Substitutions in a minibinder against an HPr family phosphocarrier protein

Target, an HPr family phosphocarrier protein from Haloferacales: MERVVTVVPEDGLHARPAAKFVETAGEYEARVTVEPVDESRPAVAADSMLAVTGLGIKGGNSVKLVADGDDAEAVLDALEAVLTETVDESQ

Starting minibinder, 86 residues: SESESKTVKDFDEFAKEFRKIGKKHPSFRRFAELLLKSIKEEKPKKVDLEVPQRERKKDYYLDYDLRITIEDGEISIDFEAIRKKQ

Here is the predicted structure of the unmutated complex.
């Protein structure tokens, strides 16, 4: 199951949003990969903090999520919510 | 402002130093634990990762810059936190 999501946080997948993304991906049984739509980098495991932050995803970039497992739709819904959430890092 | 730079050859020492940053700067705490987990599991030979982050405070911005490099068995942590006017 595939989904293309445009990343909303202006600073992209920096420390706090990346942690939420990776932690969310690890809460489901489906295997999830993430890759930039522009094909600049190969797909990586969505539950690897090293790999996800290494993609260098910025706000306004689009990513392709691929999920394989019984809860694939649920994990894609959850990850899309994380990627489209506006995160206020004050406080 | 705050600046810290450390170089170690041992993962356990790296983990200790990196967790200190997370304890002092809560916005990095979960990031630090998840990054340590993925490095321990994947055992990468070469890493060069830079993680900028901005926190908005009442009267200023707090700009963080964290850089982690792994090469030739050495692990370097470079951390900076700077107050900026709004």

The site is largely helical. Target Ala15, Ala19, Val22, Met49, Leu50 and Thr53 form a mostly nonpolar surface, bordered by Asp11, His14, Arg16, Glu23 and Ser48. The binder meets it with its second helix, its second strand and the loop between them. All structures described here, and all gains, losses and neutral effects, are computational estimates rather than measurements. Each mutant is made from, and compared with, the best binder so far, called the parent sequence.

The first mutant changes binder arginine 30 to asparagine. In the second helix, Arg30 rests against target Ala19 and forms a salt bridge with target Glu23. The variant is predicted to bind about as well as the parent sequence and is not kept. Asn30 hydrogen-bonds to Glu23, which may make up for the lost ion pair.

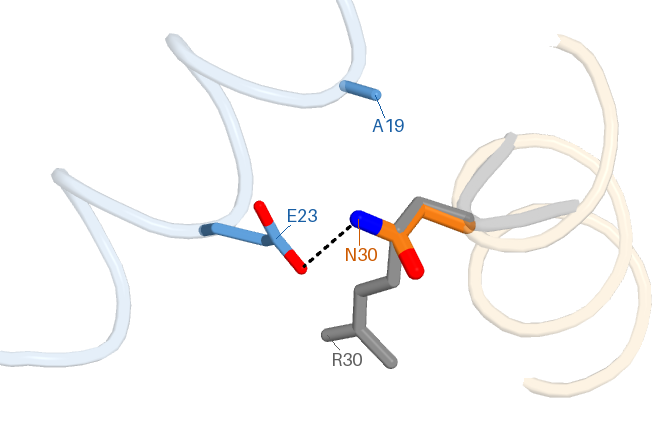
Arginine 30 to asparagine, with the old side chain in gray, the new one in orange, and target Ala19 and Glu23 in blue. In every panel, a dashed line is a polar contact in that particular model; the description keeps to bonds found in a majority of the models.

The next mutant combines phenylalanine 31 to asparagine, serine 38 to threonine and arginine 56 to tyrosine. Helical Phe31 covers target Ala15, Met49 and Thr53; Ser38 contacts target Leu50 and hydrogen-bonds to its backbone; and Arg56, on the second strand, grazes target Ser90. With these in place, the binder is expected to fall far below the parent sequence. No reliable binding mode emerges. Loss of the aromatic ring is a plausible cause, though the effects cannot be separated.

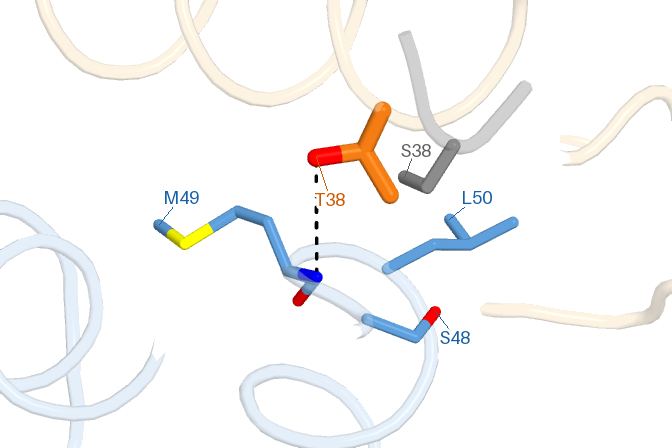
Serine 38 to threonine, with target Ser48, Met49 and Leu50.

Phenylalanine 18 to leucine, arginine 56 to lysine and threonine 69 to valine are made together. Phe18, in the first helix, and Thr69, in the third strand, have no persistent target contact, while Arg56 brushes target Ser90. Introducing them raises predicted affinity, and this mutant becomes the parent sequence. None of the new residues engages the target steadily, so the contacts do not explain the gain.

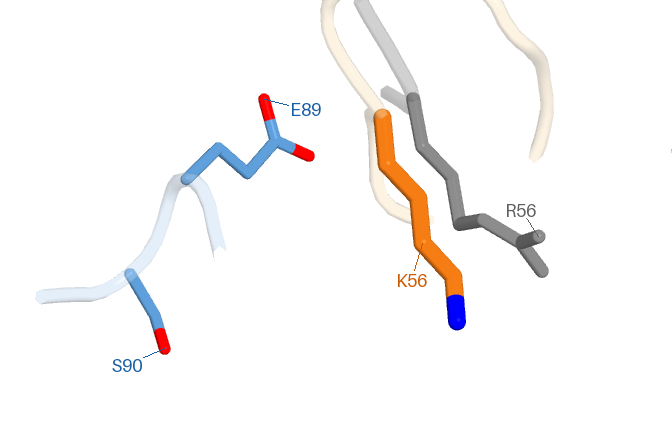
Arginine 56 to lysine, with target Glu89 and Ser90.

Glutamate 55 to aspartate shortens a second-strand residue that has no lasting target contact in the current parent. The model estimates that it boosts binding, and it is carried forward. Asp55 forms a salt bridge with target Arg16, suggesting that the shorter side chain places the same negative charge more usefully.

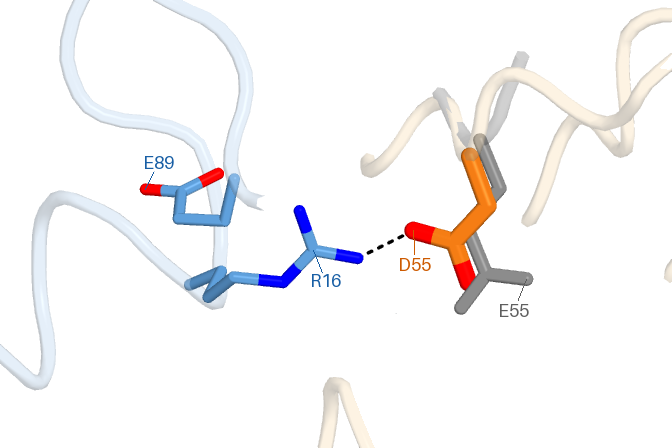
Glutamate 55 to aspartate, with target Arg16 and Glu89.

Phenylalanine 28 to methionine replaces a second-helix ring that lies against target Ala15. This variant is predicted to bind about the same, and the parent sequence stands. Met28 still reaches Ala15, although binder Leu49 loses touch with target Leu50. A flexible nonpolar side chain apparently suffices here.

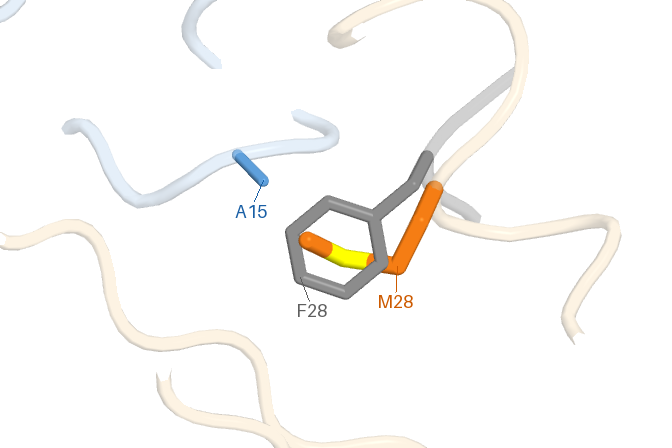
Phenylalanine 28 to methionine, with target Ala15.

Another mutant joins leucine 35 to tryptophan, proline 44 to valine and valine 47 to isoleucine. The original residues converge on target Leu50 from helix, loop and strand, and Leu35 also meets target Met49. With these substitutions, the binder is computed to underperform the parent sequence by a wide margin. Its placement becomes uncertain, perhaps because the larger side chains crowd the space that receives Leu50.

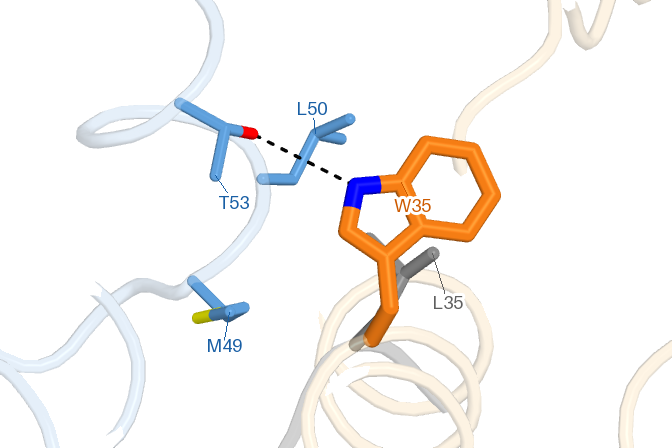
Leucine 35 to tryptophan, with target Met49, Leu50 and Thr53.

Glutamine 53 to phenylalanine alters a binder strand residue that touches target Ala15 and Arg16 and hydrogen-bonds to their backbone. Introducing it lowers predicted affinity. Phe53 only skims target His14 and Ala15, and binder Phe28 and Val51 separate from Ala15. Binder Phe31 gains contact with target Ala18, and binder Ile39 with target Leu50, but these apparently cannot replace the amide's hydrogen bonds.

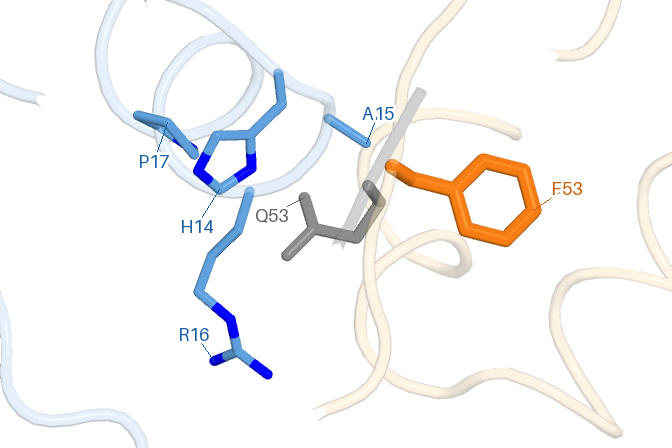
Glutamine 53 to phenylalanine, with target His14, Ala15, Arg16 and Pro17.

Arginine 30 to asparagine recurs in the current parent, where Arg30 still pairs with target Glu23. The model estimates essentially unchanged binding, and arginine stays. Asn30 now makes only glancing contact with target Ala19 and Glu23, which suggests that the salt bridge contributes little.

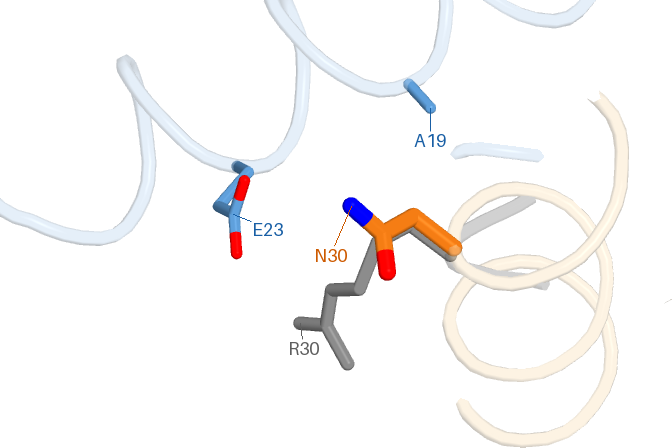
Arginine 30 to asparagine, with target Ala19 and Glu23.

Leucine 34 to lysine accompanies valine 47 to isoleucine and leucine 49 to alanine. Helical Leu34 sits against target Ala19, Val22 and Met49. On the strand, Val47 and Leu49 meet target Leu50, and Leu49 also reaches target Thr53. This variant is predicted to bind far worse. No dependable complex is obtained. Burying a charge and shrinking a nonpolar side chain could both contribute.

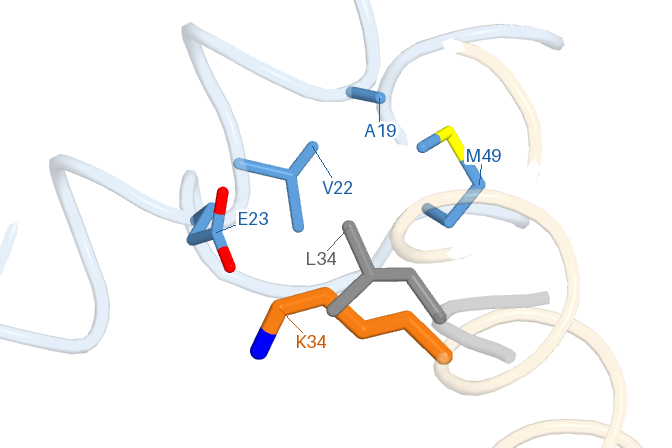
Leucine 34 to lysine, overlaid on the parent pose, with target Ala19, Val22, Glu23 and Met49.

Arginine 30 to alanine, serine 38 to arginine and proline 44 to alanine come together. Arg30 pairs with target Glu23, Ser38 touches target Ser48 and bonds to the target Leu50 backbone, and Pro44 leans on Leu50. With these in place, the binder is expected to trail the parent sequence greatly. Its position is unresolved. Since position 30 tolerates asparagine, the bulky Arg38 or the loss of the loop proline seems the likelier cause, though neither is isolated.

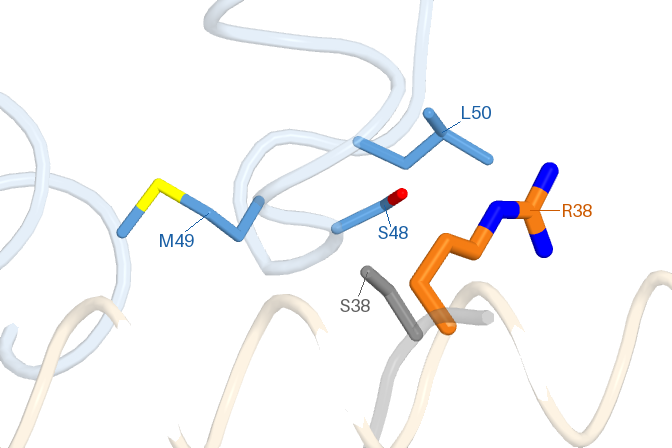
Serine 38 to arginine, overlaid on the parent pose, with target Ser48, Met49 and Leu50.

Phenylalanine 31 to glutamine replaces the ring spanning target Ala15, Met49 and Thr53. Introducing it sharply lowers predicted affinity. Gln31 still meets Ala15 and Met49, but the binder shifts: its Phe28 and Val51 leave Ala15, and its Pro52 loses a main-chain hydrogen bond to that residue. The large nonpolar ring probably seats the helix and thereby supports neighboring contacts.

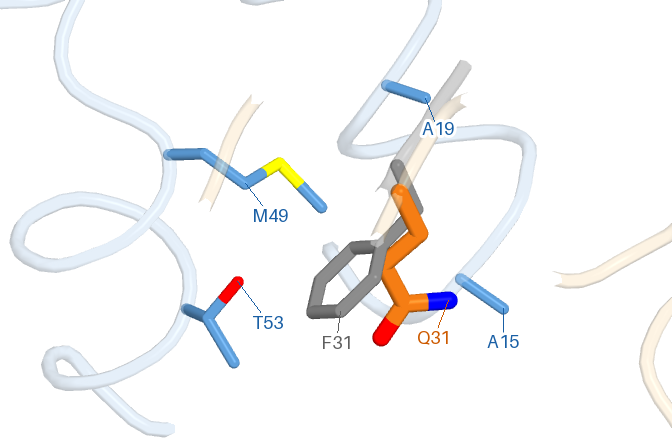
Phenylalanine 31 to glutamine, with target Ala15, Ala19, Met49 and Thr53.

The next mutant carries proline 44 to valine, arginine 54 to tyrosine and lysine 57 to glutamate. Pro44 contacts target Leu50, strand residue Arg54 grazes target His14, and loop residue Lys57 has no regular target partner. The model estimates greatly diminished binding. It gives no trustworthy arrangement, so the cause is unclear, although replacing proline may loosen the loop beside Leu50.

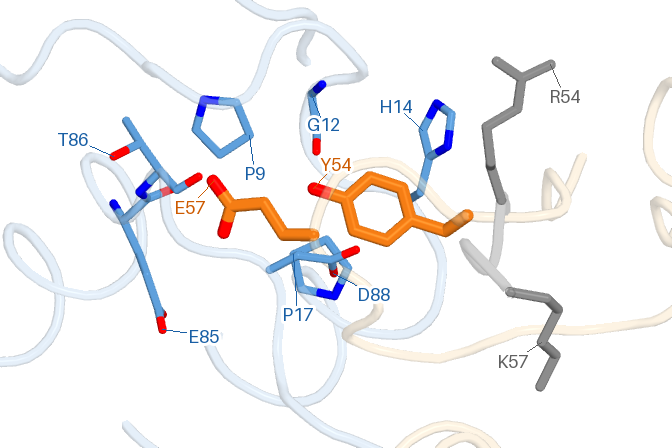
Lysine 57 to glutamate and arginine 54 to tyrosine, overlaid on the parent pose, with target residues including His14, Pro17, Glu85 and Asp88.

Leucine 49 to aspartate changes the binder strand residue lying against target Leu50 and Thr53. The variant is predicted to bind far worse than the parent sequence. It cannot be placed with confidence, probably because a carboxylate is costly to strip of water against this mostly nonpolar surface.

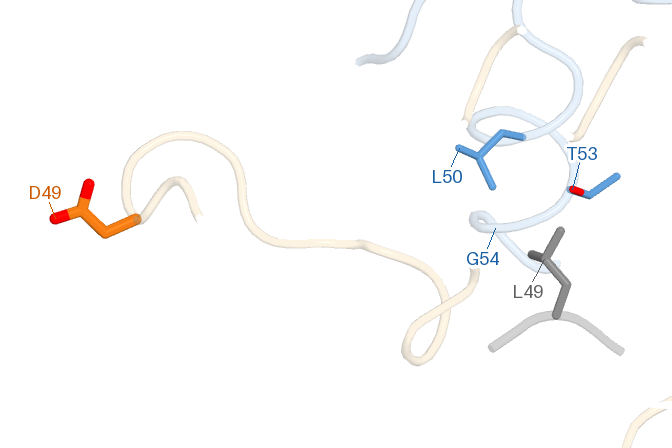
Leucine 49 to aspartate, overlaid on the parent pose, with target Leu50, Thr53 and Gly54.

Lysine 56 to arginine restores the starting residue at a position where lysine only brushes target Asp88. With arginine in place, the binder is computed to outperform the parent sequence, and it becomes the new parent. Arg56 forms a salt bridge with target Asp11, and binder Arg54 gains a backbone hydrogen bond to target His14. Arg56 lacks this bridge in the starting design, so its benefit may depend on the substitutions acquired since.

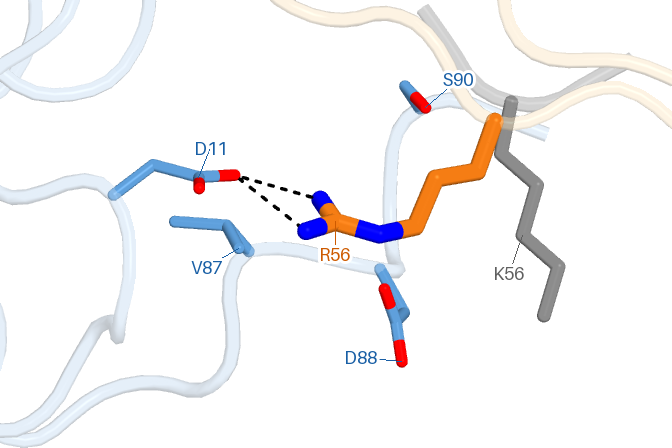
Lysine 56 to arginine, with target Asp11, Val87, Asp88 and Ser90.

Glutamine 53 to arginine replaces the amide bonded to the backbone of target Ala15 and Arg16. Introducing it greatly lowers predicted affinity. Arg53 finds no stable partner, and binder Phe28, Val51 and Pro52 lose their hold on Ala15, although binder Ser38 gains contacts with target Met49 and Leu50. Together with the phenylalanine mutant, this suggests that the site suits a smaller, neutral hydrogen-bonding group.

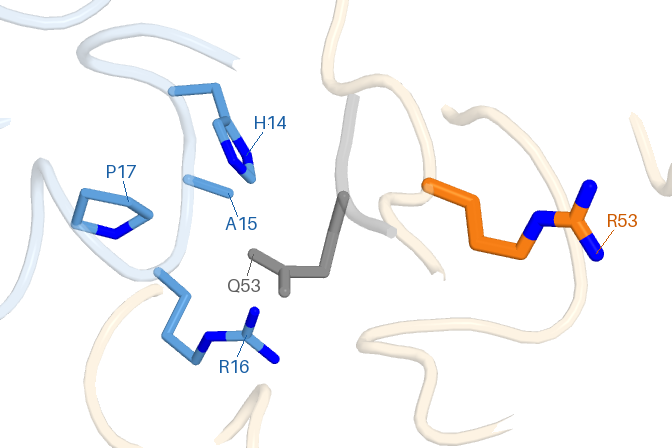
Glutamine 53 to arginine, with target His14, Ala15, Arg16 and Pro17.

Leucine 35 to tryptophan is now made alone, at the helix position touching target Met49 and Leu50. The model estimates a large loss of binding. Trp35 keeps those contacts and hydrogen-bonds to target Thr53, and binder Ser38 and Ile39 gain contacts nearby. However, binder Pro52 and Gln53 lose hydrogen bonds to target Ala15, as does Arg54 to target His14. The bulky indole may fit locally at the expense of the strand's alignment.

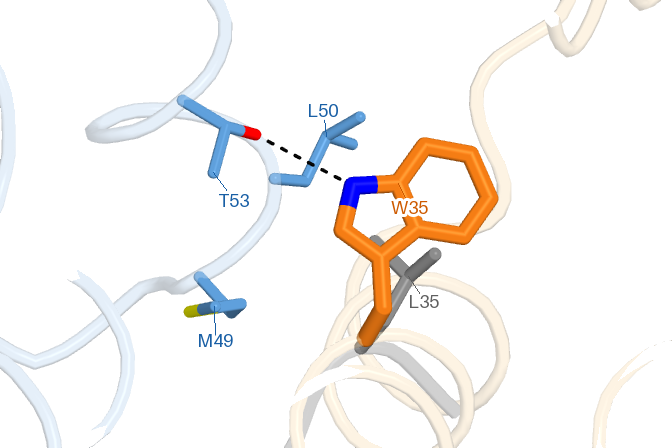
Leucine 35 to tryptophan, with target Met49, Leu50 and Thr53.

Leucine 34 to tryptophan enlarges the adjacent binder residue, which contacts target Ala19, Val22 and Met49. This variant is predicted to bind far worse. No well-defined complex results. Tryptophan is also hydrophobic, so the likely difficulty is its size and shape.

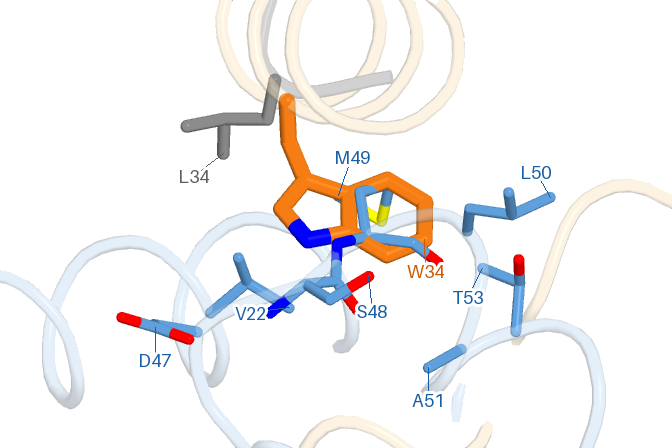
Leucine 34 to tryptophan, overlaid on the parent pose, with target residues including Val22, Met49, Leu50 and Thr53.

Phenylalanine 31 to glycine is combined with glutamate 42 to alanine and aspartate 55 to glutamate. In this parent, Phe31 covers target Ala15 and Met49, helical Glu42 hydrogen-bonds to target Ser48, and Asp55 only grazes target Arg16. With these in place, the binder is expected to fall well short of the parent sequence. Gly31 scarcely reaches target Ala19 and Met49, Ala42 has no steady partner, and Glu55 remains marginal at Arg16. Binder Pro44 and Pro52 lose their contacts, while binder Ser38 and Ile39 settle against target Leu50. Removal of the ring may dominate, but it is not isolated here.

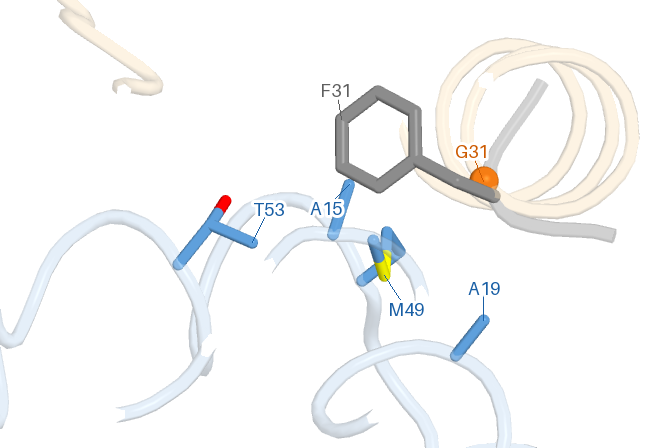
Phenylalanine 31 to glycine, with target Ala15, Ala19, Met49 and Thr53.

Another mutant brings together phenylalanine 31 to glutamate, leucine 34 to methionine and glutamine 53 to lysine. Between them, Phe31 and Leu34 cover target Ala15, Ala19, Val22 and Met49, while Gln53 bonds to the backbone of target Ala15 and Arg16. Introducing these substitutions steeply lowers predicted affinity. No credible binding mode is found, consistent with the losses from single substitutions at binder positions 31 and 53. The effect of Met34 alone is unknown.

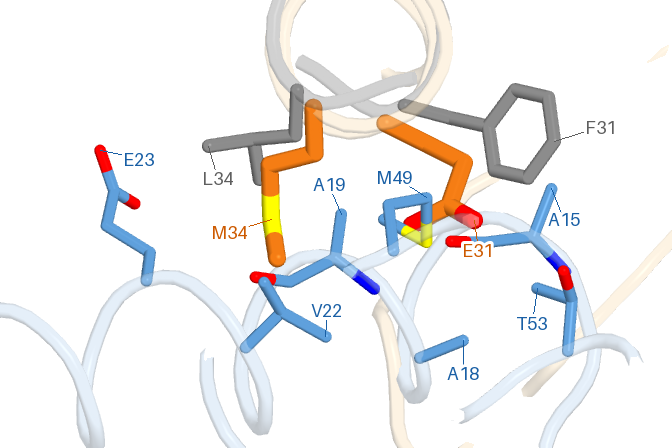
Leucine 34 to methionine and phenylalanine 31 to glutamate, overlaid on the parent pose, with target residues including Ala15, Ala19, Val22 and Met49.

The best design overall is the parent sequence obtained on restoring Arg56: SESESKTVKDFDEFAKELRKIGKKHPSFRRFAELLLKSIKEEKPKKVDLEVPQRDRKKDYYLDYDLRIVIEDGEISIDFEAIRKKQ

It differs from the start by phenylalanine 18 to leucine, glutamate 55 to aspartate and threonine 69 to valine. It is predicted to bind far better than the starting design, with a confidently modelled interface.

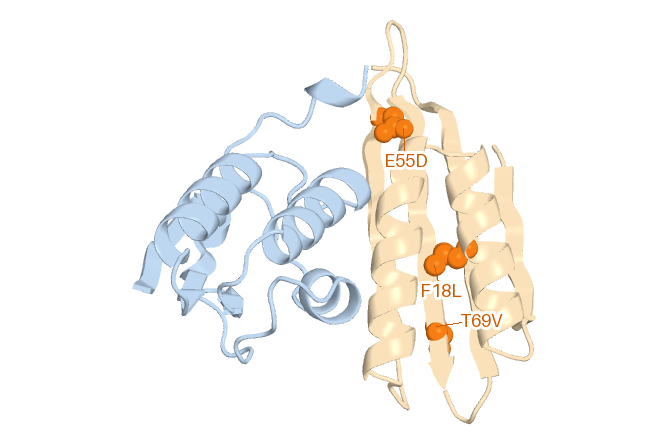
The final complex, with the target in pale blue, the binder in pale orange and side chains that differ from the start as orange spheres.

The predictions favor a closely fitted nonpolar core. Binder Phe31 supplies a ring over target Ala15 and Met49, while medium-sized Leu34, Leu35 and Leu49 cover target Ala19, Val22, Met49, Leu50 and Thr53. Binder Pro44 and Val47 add nonpolar contact with Leu50, and binder Ser38 and Glu42 add hydrogen bonds nearby, although these positions are varied only in combinations. Binder position 28 tolerates methionine, and position 30 tolerates asparagine.

At the polar edge, the predictions favor a binder strand whose Pro52, Gln53 and Arg54 hydrogen-bond along target His14 to Arg16, with a neutral amide at position 53. They also favor binder Arg56 opposite target Asp11 and binder Asp55 near target Arg16, although the latter salt bridge does not persist in the final design. They disfavor polar or charged replacements at binder positions 31 and 49, tryptophan at 34 or 35, and aromatic or basic residues at 53, even when new contacts appear elsewhere.